# A nanobody against a single-stranded DNA-binding protein

## The starting design

The design is a 126-residue nanobody (VHH) directed at a gammaproteobacterial single-stranded DNA-binding protein. All structures here are computer models, and every binding outcome is a prediction drawn from them, not a measurement.

Target: MARGINKVILIGNVGVDPEVRYMPNGNAVTTLSIATSETWKDKQSGDKQERTEWHRVVCFNRLGEIAGEYVRKGSKLYVEGSLRTRKWQDQQGQERYTTEIVASDIQMLDGKGQANYPEEQSMSSQNTKTAKPSQGVAQDAFEELDDDIPF

Starting nanobody: QVQLVESGGGPVEAGGSLRLSCAASGRTDSIQEMAWFRQAPGKEREFLSVLWLEIDSTSIADSVKGRFTMSRDPAKITVYLQMNGLKPEDTAVYYCAAVSRILLSESPRPERVDDWGQGTQVTVSS

The predicted pose of the binder on its target:
Amino acid sequence: MARGINKVILIGNVGVDPEVRYMPNGNAVTTLSIATSETWKDKQSGDKQERTEWHRVVCFNRLGEIAGEYVRKGSKLYVEGSLRTRKWQDQQGQERYTTEIVASDIQMLDGKGQANYPEEQSMSSQNTKTAKPSQGVAQDAFEELDDDIPF
Amino acid sequence: QVQLVESGGGPVEAGGSLRLSCAASGRTDSIQEMAWFRQAPGKEREFLSVLWLEIDSTSIADSVKGRFTMSRDPAKITVYLQMNGLKPEDTAVYYCAAVSRILLSESPRPERVDDWGQGTQVTVSS
């Protein structure tokens, strides 16, 4: 049979401390919220633009345990994984679908401390940047995905 | 850059035990992870266990869980593999490995290893 490819590769920063949960059998599930950002110059105005995408990354079992110990808010990660969509029902019985990235490999890209990341400091003064703080939104996304553990 | 020397291999009867050790020298301050692999004749190298040095945590492959245990000497970069309940299927060359990056992987591939030892032969007779 022909096989498709289901591969995700990300490099980004963790936006909140990892959420670590344990299934009844003791296996860990760690969920990461990882930001990837793009910047470009708008052709019309010449201003810098920035867009941030948030990704839900789930680490199971041994990977989940170790990720929970190494990864923290601000960590810069290389992630390999695959997309998984799971179906669930909300409290009103409606079917909902959640797509997440199931991690298979993670590499820490920052050194000890994971936050020797010098320049959160202000960008030069261009315009206000449309960079709104989106940290609160990441927490809301976590709550939408907390009811089911794959396998 | 990093030299790894394994010891403790040899012949053993089925059901027996061996303790392998691996001493690291050279630029040992660059080591972030140490691991054990084995290679049976005609097969690919098989991951067995990893130790993340900074957090002092280990993981063991499912195929040997309950029989093999990885540990370290806290005073130096020396790691051990305690092997109990050995079976003829455990016959292989056992390799020590070092990685200078922090890899969070359920089954690190041999290609991600930075330094290998020369290996020590373990032969389990029935």
């Amino acid at each position: 049979m022909a096989r498709g490819i289901n591969k995700v590769i990300l490099i980004g920063n963790v936006g909140v401390d990892p959420e670590v949960r344990y299934m009844p059998n003791g296996n860990a599930v760690t969920t990461l919220s990882i930001a990837t950002s793009e910047t470009w110059k708008d052709k019309q105005s010449g201003d810098k633009q920035e867009r941030t995408e948030w990704h839900r990354v789930v680490c199971f079992n041994r990977l989940g345990e170790i990720a929970g110990e190494y990864v923290r808010k601000g960590s810069k990660l290389y992630v390999e994984g695959s997309l998984r969509t799971r179906k669930w029902q909300d409290q009103q019985g409606q079917e909902r679908y959640t797509t997440e990235i199931v991690a298979s490999d993670i590499q820490m890209l920052d050194g000890k401390g994971q936050a020797n990341y010098p320049e959160e400091q202000s960008m030069s003064s261009q315009n206000t940047k449309t960079a709104k703080p989106s940290q609160g939104v990441a927490q809301d996304a976590f709550e939408e995905l907390d009811d089911d553990i794959p396998f | 850059q990093v030299q790894l020397v394994e010891s403790g291999g040899g012949p053993v009867e089925a059901g027996g035990s061996l303790r392998l050790s691996c001493a690291a020298s050279g630029r040992t301050d660059s080591i972030q992870e140490m691991a054990w692999f084995r290679q049976a004749p005609g097969k690919e190298r098989e991951f067995l266990s990893v130790l993340w040095l900074e957090i002092d945590s280990t993981s063991i492959a499912d195929s040997v869980k309950g029989r093999f245990t990885m540990s370290r000497d806290p005073a130096k970069i020396t790691v051990y593999l305690q092997m109990n309940g050995l079976k003829p299927e455990d016959t292989a060359v056992y390799y020590c490995a070092a990685v200078s990056r922090i890899l969070l992987s359920e089954s690190p591939r041999p290609e991600r290893v930075d330094d290998w030892g020369q290996g020590t032969q373990v032969t389990v007779s029935s």

Numbering runs sequentially along each chain, without an antibody scheme, and swaps always refer to the binder.

The nanobody covers a target helix (Arg62 to Tyr70) and a neighbouring strand (Ser104 to Met108). From CDR2, Trp52, Ile55 and Ser59 rest on the helix. CDR3 follows the strand, with Ile102 and Leu104 making backbone hydrogen bonds to target Met108 and Ile106 while their side chains reach target Tyr70.

## CDR3 along the strand

The first step, S59K/I102R/S105T, is predicted to destabilize the complex severely. Binder Ser59 touched target Arg62, Ile102 lay against target Tyr70 and Met108, and Ser105 hydrogen-bonded to target Asp105. The variant has no reliable pose. Lysine beside an arginine and a charge at a hydrophobic site are both plausible liabilities, but they cannot be separated here.

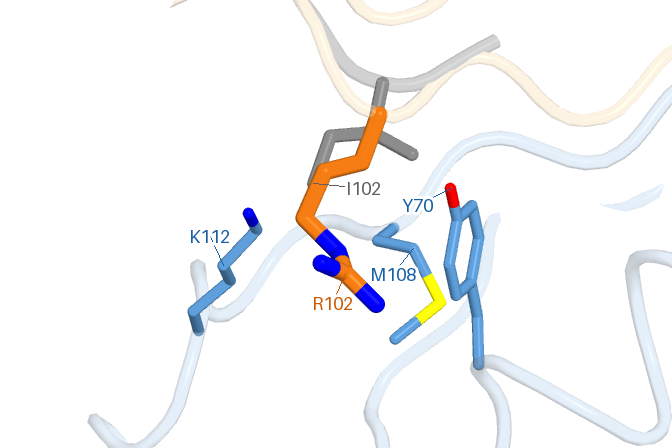
I102R near target Tyr70, Met108 and Lys112, with the old side chain gray, the new one orange and target residues blue. Each close-up shows one of several predicted models, with close polar atoms joined by dashes; a bond that most other predictions lack is treated as absent in the text.

L104T is expected to hurt badly. Binder Leu104 sat among target Ile66, Tyr70, Ile106 and Met108, and with threonine the model finds no convincing placement. A smaller, polar side chain probably leaves this greasy pocket underfilled.

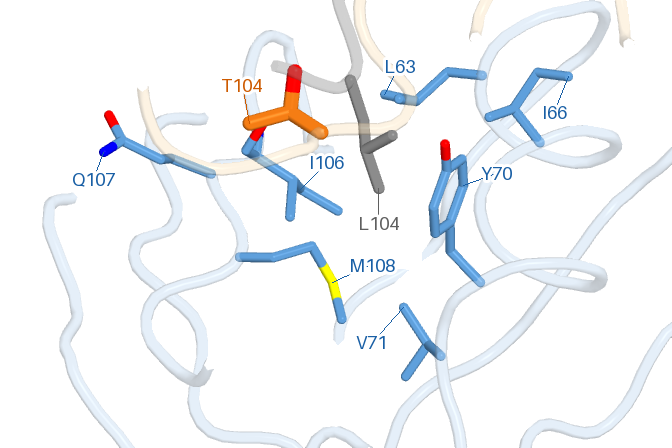
L104T laid onto the earlier pose, among target Ile66, Tyr70, Ile106 and Met108.

I102F underperforms by a wide margin in silico, leaving the docking uncertain. Phenylalanine is still hydrophobic, so shape is the likelier problem: its ring may not fit against target Tyr70 and Met108 while the backbone stays paired.

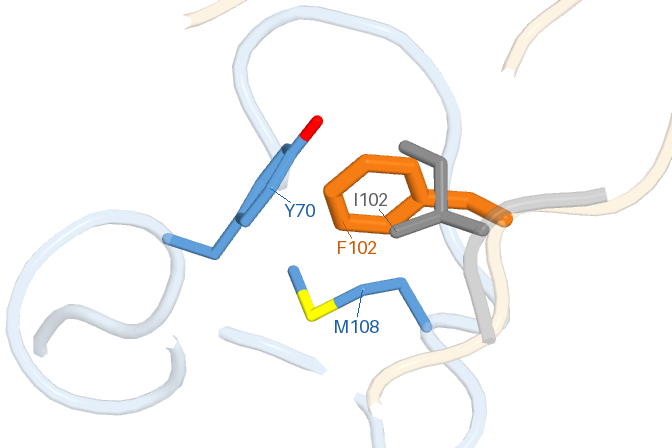
I102F laid onto the earlier pose, beside target Tyr70 and Met108.

With R101S/I102V/R112N, predicted stability drops sharply and no dependable pose remains. Binder Arg101 rested on target Gln107, and Arg112 hydrogen-bonded to it. Both replacements may be too short to reach, though this step also trims the side chain facing target Met108.

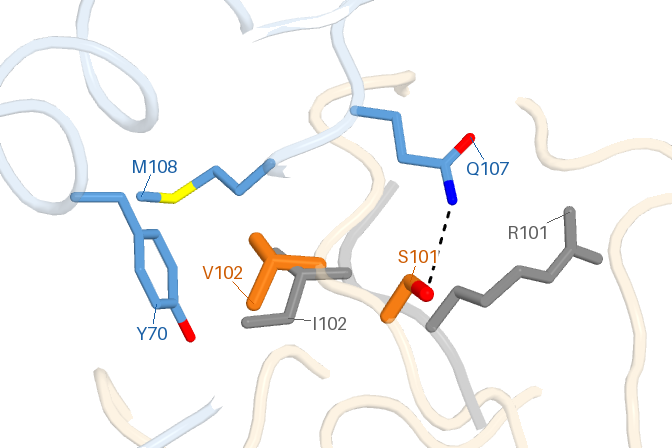
I102V and R101S with target Tyr70, Gln107 and Met108.

S105L is also expected to hurt greatly, and its binding mode is unresolved. Leucine lacks the hydroxyl that binder Ser105 offers target Asp105, and a bulky nonpolar group presumably suits that acidic neighbour poorly.

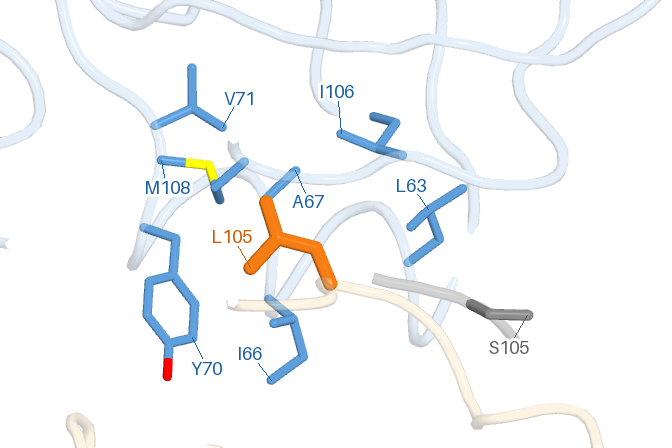
S105L laid onto the earlier pose, with target Leu63, Ile66, Tyr70 and Ile106.

## The helix face and the pocket beside it

E54W is predicted to destabilize the complex strongly. Binder Glu54 only grazed target Tyr70, yet tryptophan leaves no credible pose. So light a contact does not explain the loss.

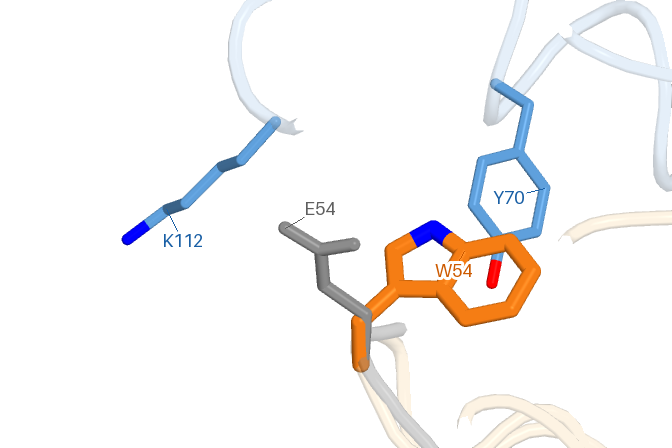
E54W laid onto the earlier pose, near target Tyr70 and Lys112.

E106V outperforms the starting design in silico and becomes the running best. Binder Glu106 touched target Leu63, while valine contacts both Leu63 and Arg62. A compact nonpolar group probably suits the leucine and the arginine's aliphatic stem better than a carboxylate does.

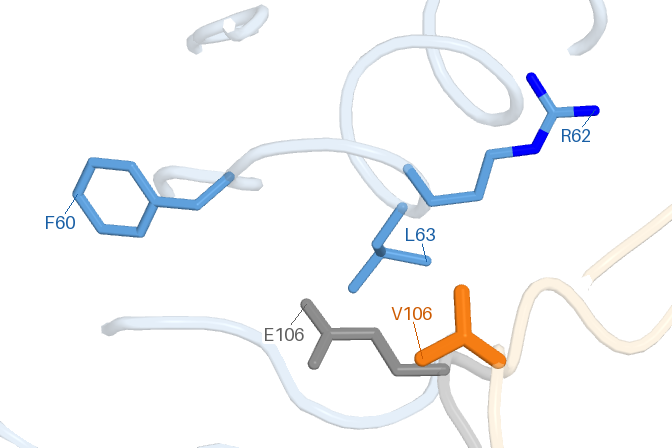
E106V with target Phe60, Arg62 and Leu63.

Q32K/I55V/L104I is predicted to stabilize the complex further, and all three swaps join the running best. In CDR1, Lys32 gives up the glutamine's faint contact with target Lys112 and Gly113. Binder Val55 keeps target Glu69 and Tyr70 but loses Ile66. Binder Ile104 retains the backbone bond and contacts with target Ala67, Tyr70, Ile106 and Met108, and adds Leu63 and Ile66. Fuller pocket packing is an appealing explanation, although no swap is isolated.

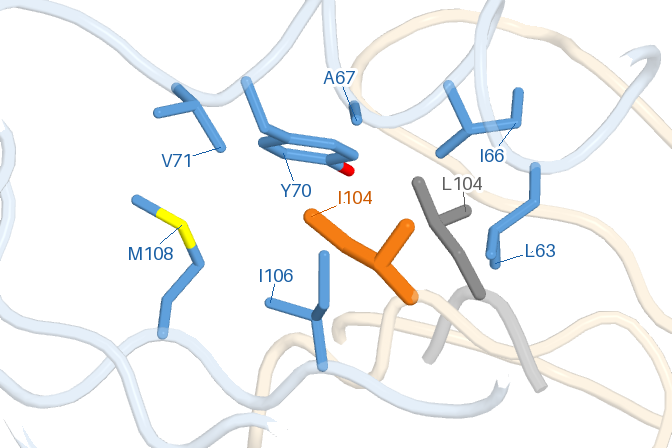
L104I among target Leu63, Ile66, Ala67, Tyr70, Ile106 and Met108.

S100G/I104L/V106P is expected to hurt. Binder position 100 has no lasting target contact either way, and Pro106 meets the same residues as valine, but Leu104 lets go of target Leu63. Binder Arg109 moves its salt bridge from target Glu80 to Asp105, while Val55 loses target Glu69 and Ser105 stops packing against Asp105. The cost could come from any of these changes.

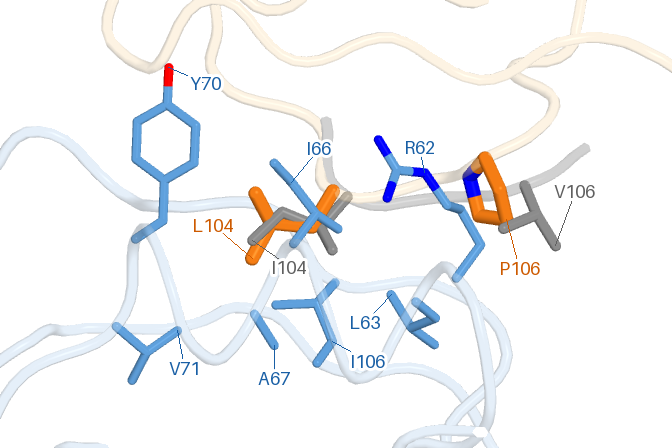
I104L and V106P with target Arg62, Leu63, Ile66 and Tyr70.

I102V/I104L/S107N underperforms the running best in silico. Binder Val102 preserves the isoleucine's contacts, but Leu104 loses target Leu63 and Ala67. The pose shifts, Asn107 drops the serine's light touch on target Asp105, and binder Ser105 no longer packs there. A looser fit in the pocket may again contribute.

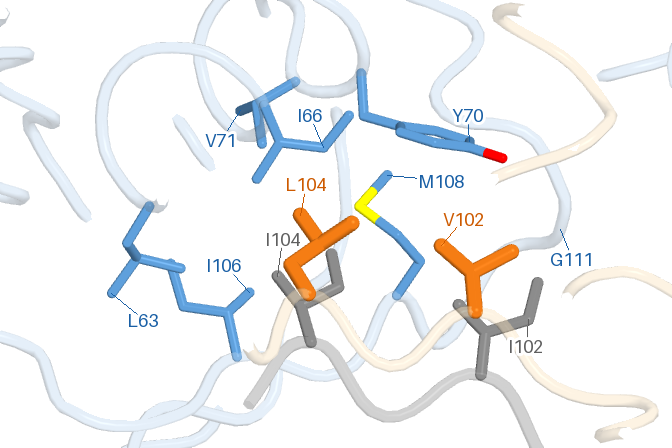
I104L and I102V with target Leu63, Ile66, Tyr70, Ile106 and Met108.

For E54R/I102V/I104L, the prediction is a large destabilization. Binder Arg54 keeps the contact with target Tyr70 and hydrogen-bonds to the backbone of Glu69, but lies close to the like-charged target Arg72. Val102 holds its contacts, while Leu104 again loses target Leu63 and Ala67. Repulsion and poorer packing may add together.

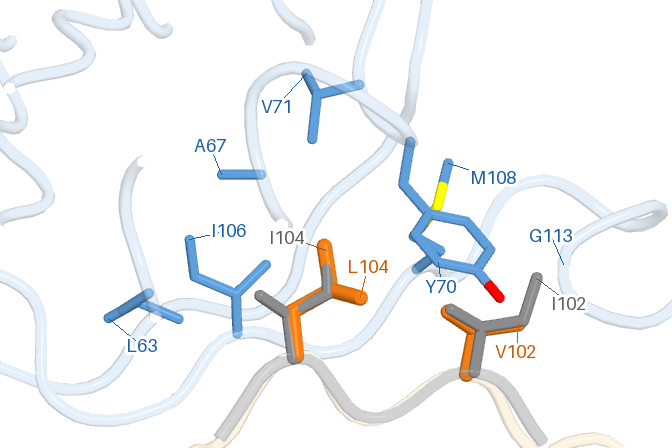
I104L and I102V with target Leu63, Ala67, Tyr70, Ile106 and Met108.

## Around Tyr70 and the polar rim

E54Y/S59E/R109I is expected to hurt substantially, and the model cannot settle on a pose. In the running best, binder Glu54 leans on target Tyr70, Ser59 brushes target Arg62, and Arg109 forms a salt bridge with target Glu80. Isoleucine cannot make that bridge, and position 54 again carries an aromatic ring, so there are at least two possible causes.

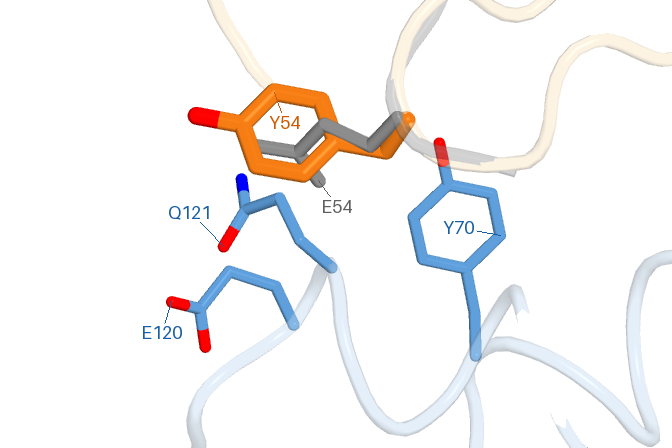
E54Y laid onto the earlier pose, with target Tyr70, Glu120 and Gln121.

E54D/T58S/P108S falls far short in silico, with no trustworthy placement. Aspartate keeps the charge of binder Glu54 but has less reach toward target Tyr70. Binder Thr58 makes a backbone hydrogen bond with target Arg62, which serine could in principle keep, and Pro108 has no regular target contact. Altered loop shape is possible, but the contacts give no clear answer.

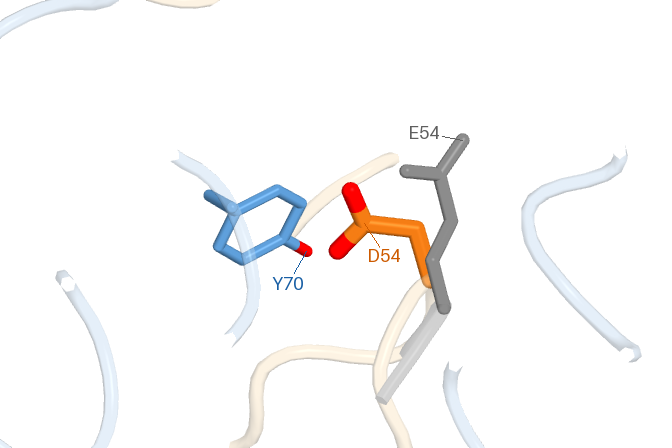
E54D laid onto the earlier pose, beside target Tyr70.

I102V alone leaves predicted stability about unchanged and is not carried forward. Valine keeps the packing against target Tyr70 and Met108 and the backbone bond, while binder Ser57 gains a hydrogen bond to target Glu69. This suggests that the earlier combinations containing I102V suffered mainly from their other swaps.

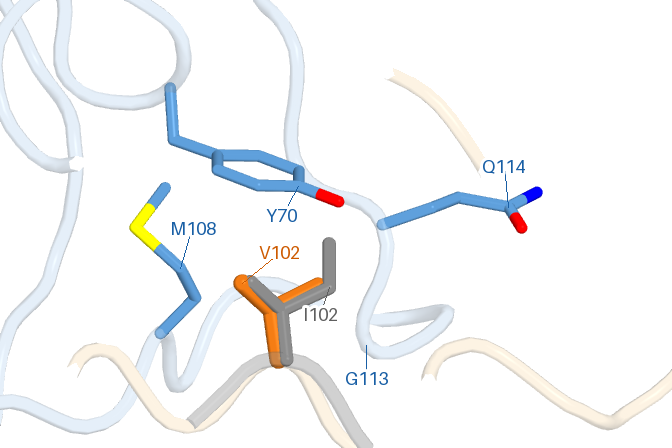
I102V with target Tyr70, Met108, Gly113 and Gln114.

E54R alone is predicted to destabilize the complex. Arginine stays on target Tyr70 and bonds to the backbone of Glu69. Binder Arg101 also gains a hydrogen bond to target Gln107, and Arg109 a salt bridge to target Asp105. These gains do not account for the result, though the charge reversal might. The loss is milder than with E54R/I102V/I104L, which points indirectly to a cost for leucine at 104.

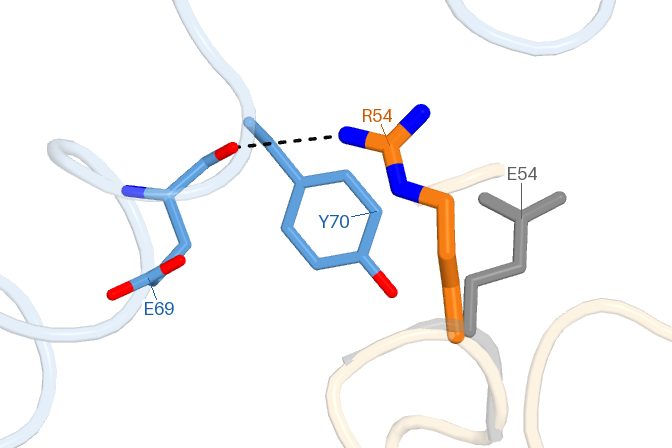
E54R with target Glu69 and Tyr70.

E54F/I102W/R109L is expected to hurt severely and yields no well-defined complex. It places large rings at two binder positions touching target Tyr70 and removes the charge that paired with target Glu80. Crowding and the lost salt bridge could both play a part.

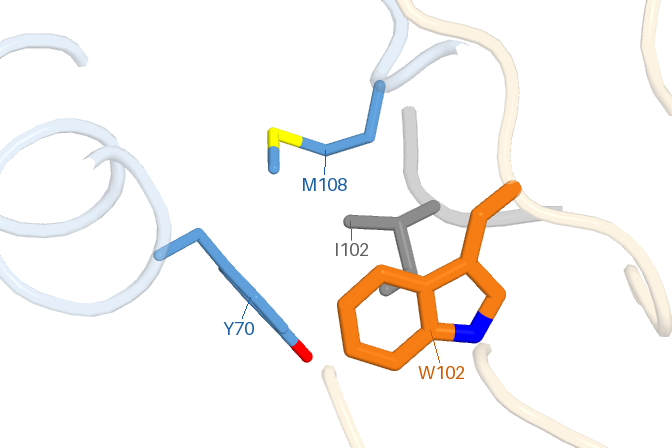
I102W laid onto the earlier pose, beside target Tyr70 and Met108.

## The resulting complex

The best design overall carries Q32K/I55V/L104I/E106V. It far outperforms the start in silico, although confidence in its modelled interface is only moderate.

Final nanobody: QVQLVESGGGPVEAGGSLRLSCAASGRTDSIKEMAWFRQAPGKEREFLSVLWLEVDSTSIADSVKGRFTMSRDPAKITVYLQMNGLKPEDTAVYYCAAVSRILISVSPRPERVDDWGQGTQVTVSS

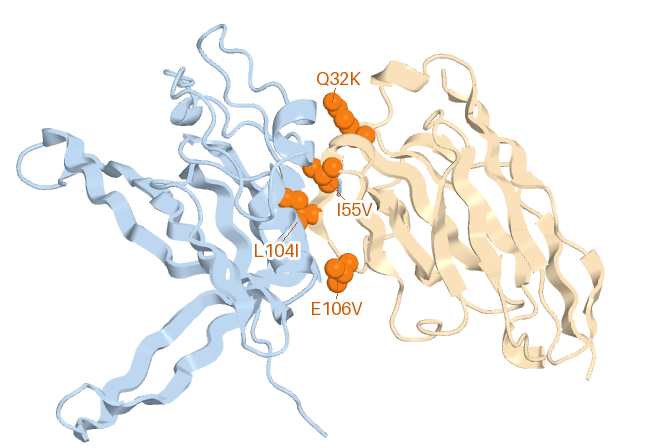
The whole final complex, with the target pale blue, the binder pale orange and side chains that differ from the start as orange spheres.

## What this target wants

The predictions favor a CDR3 paired by its backbone to target Ile106 and Met108, with compact aliphatic side chains facing the hydrophobic patch between helix and strand. Binder position 104 is central: isoleucine appears preferable to leucine, and threonine fares very poorly. Position 102 accepts isoleucine or valine against target Tyr70 and Met108. At 106, valine is favored over glutamate beside target Arg62 and Leu63. Binder Trp52 and Val55 cover the helix, though neither is tested alone.

Around this core, the models favor keeping binder Ser105 for target Asp105 and Glu54 beside target Tyr70. Binder Arg109, paired with target Glu80, and Arg112, bonded to target Gln107, also look worth retaining, on the weaker evidence of combined swaps. The predictions argue against aromatic rings at binder positions 54 and 102, arginine at 54, a small polar residue at 104 and a bulky hydrophobe at 105.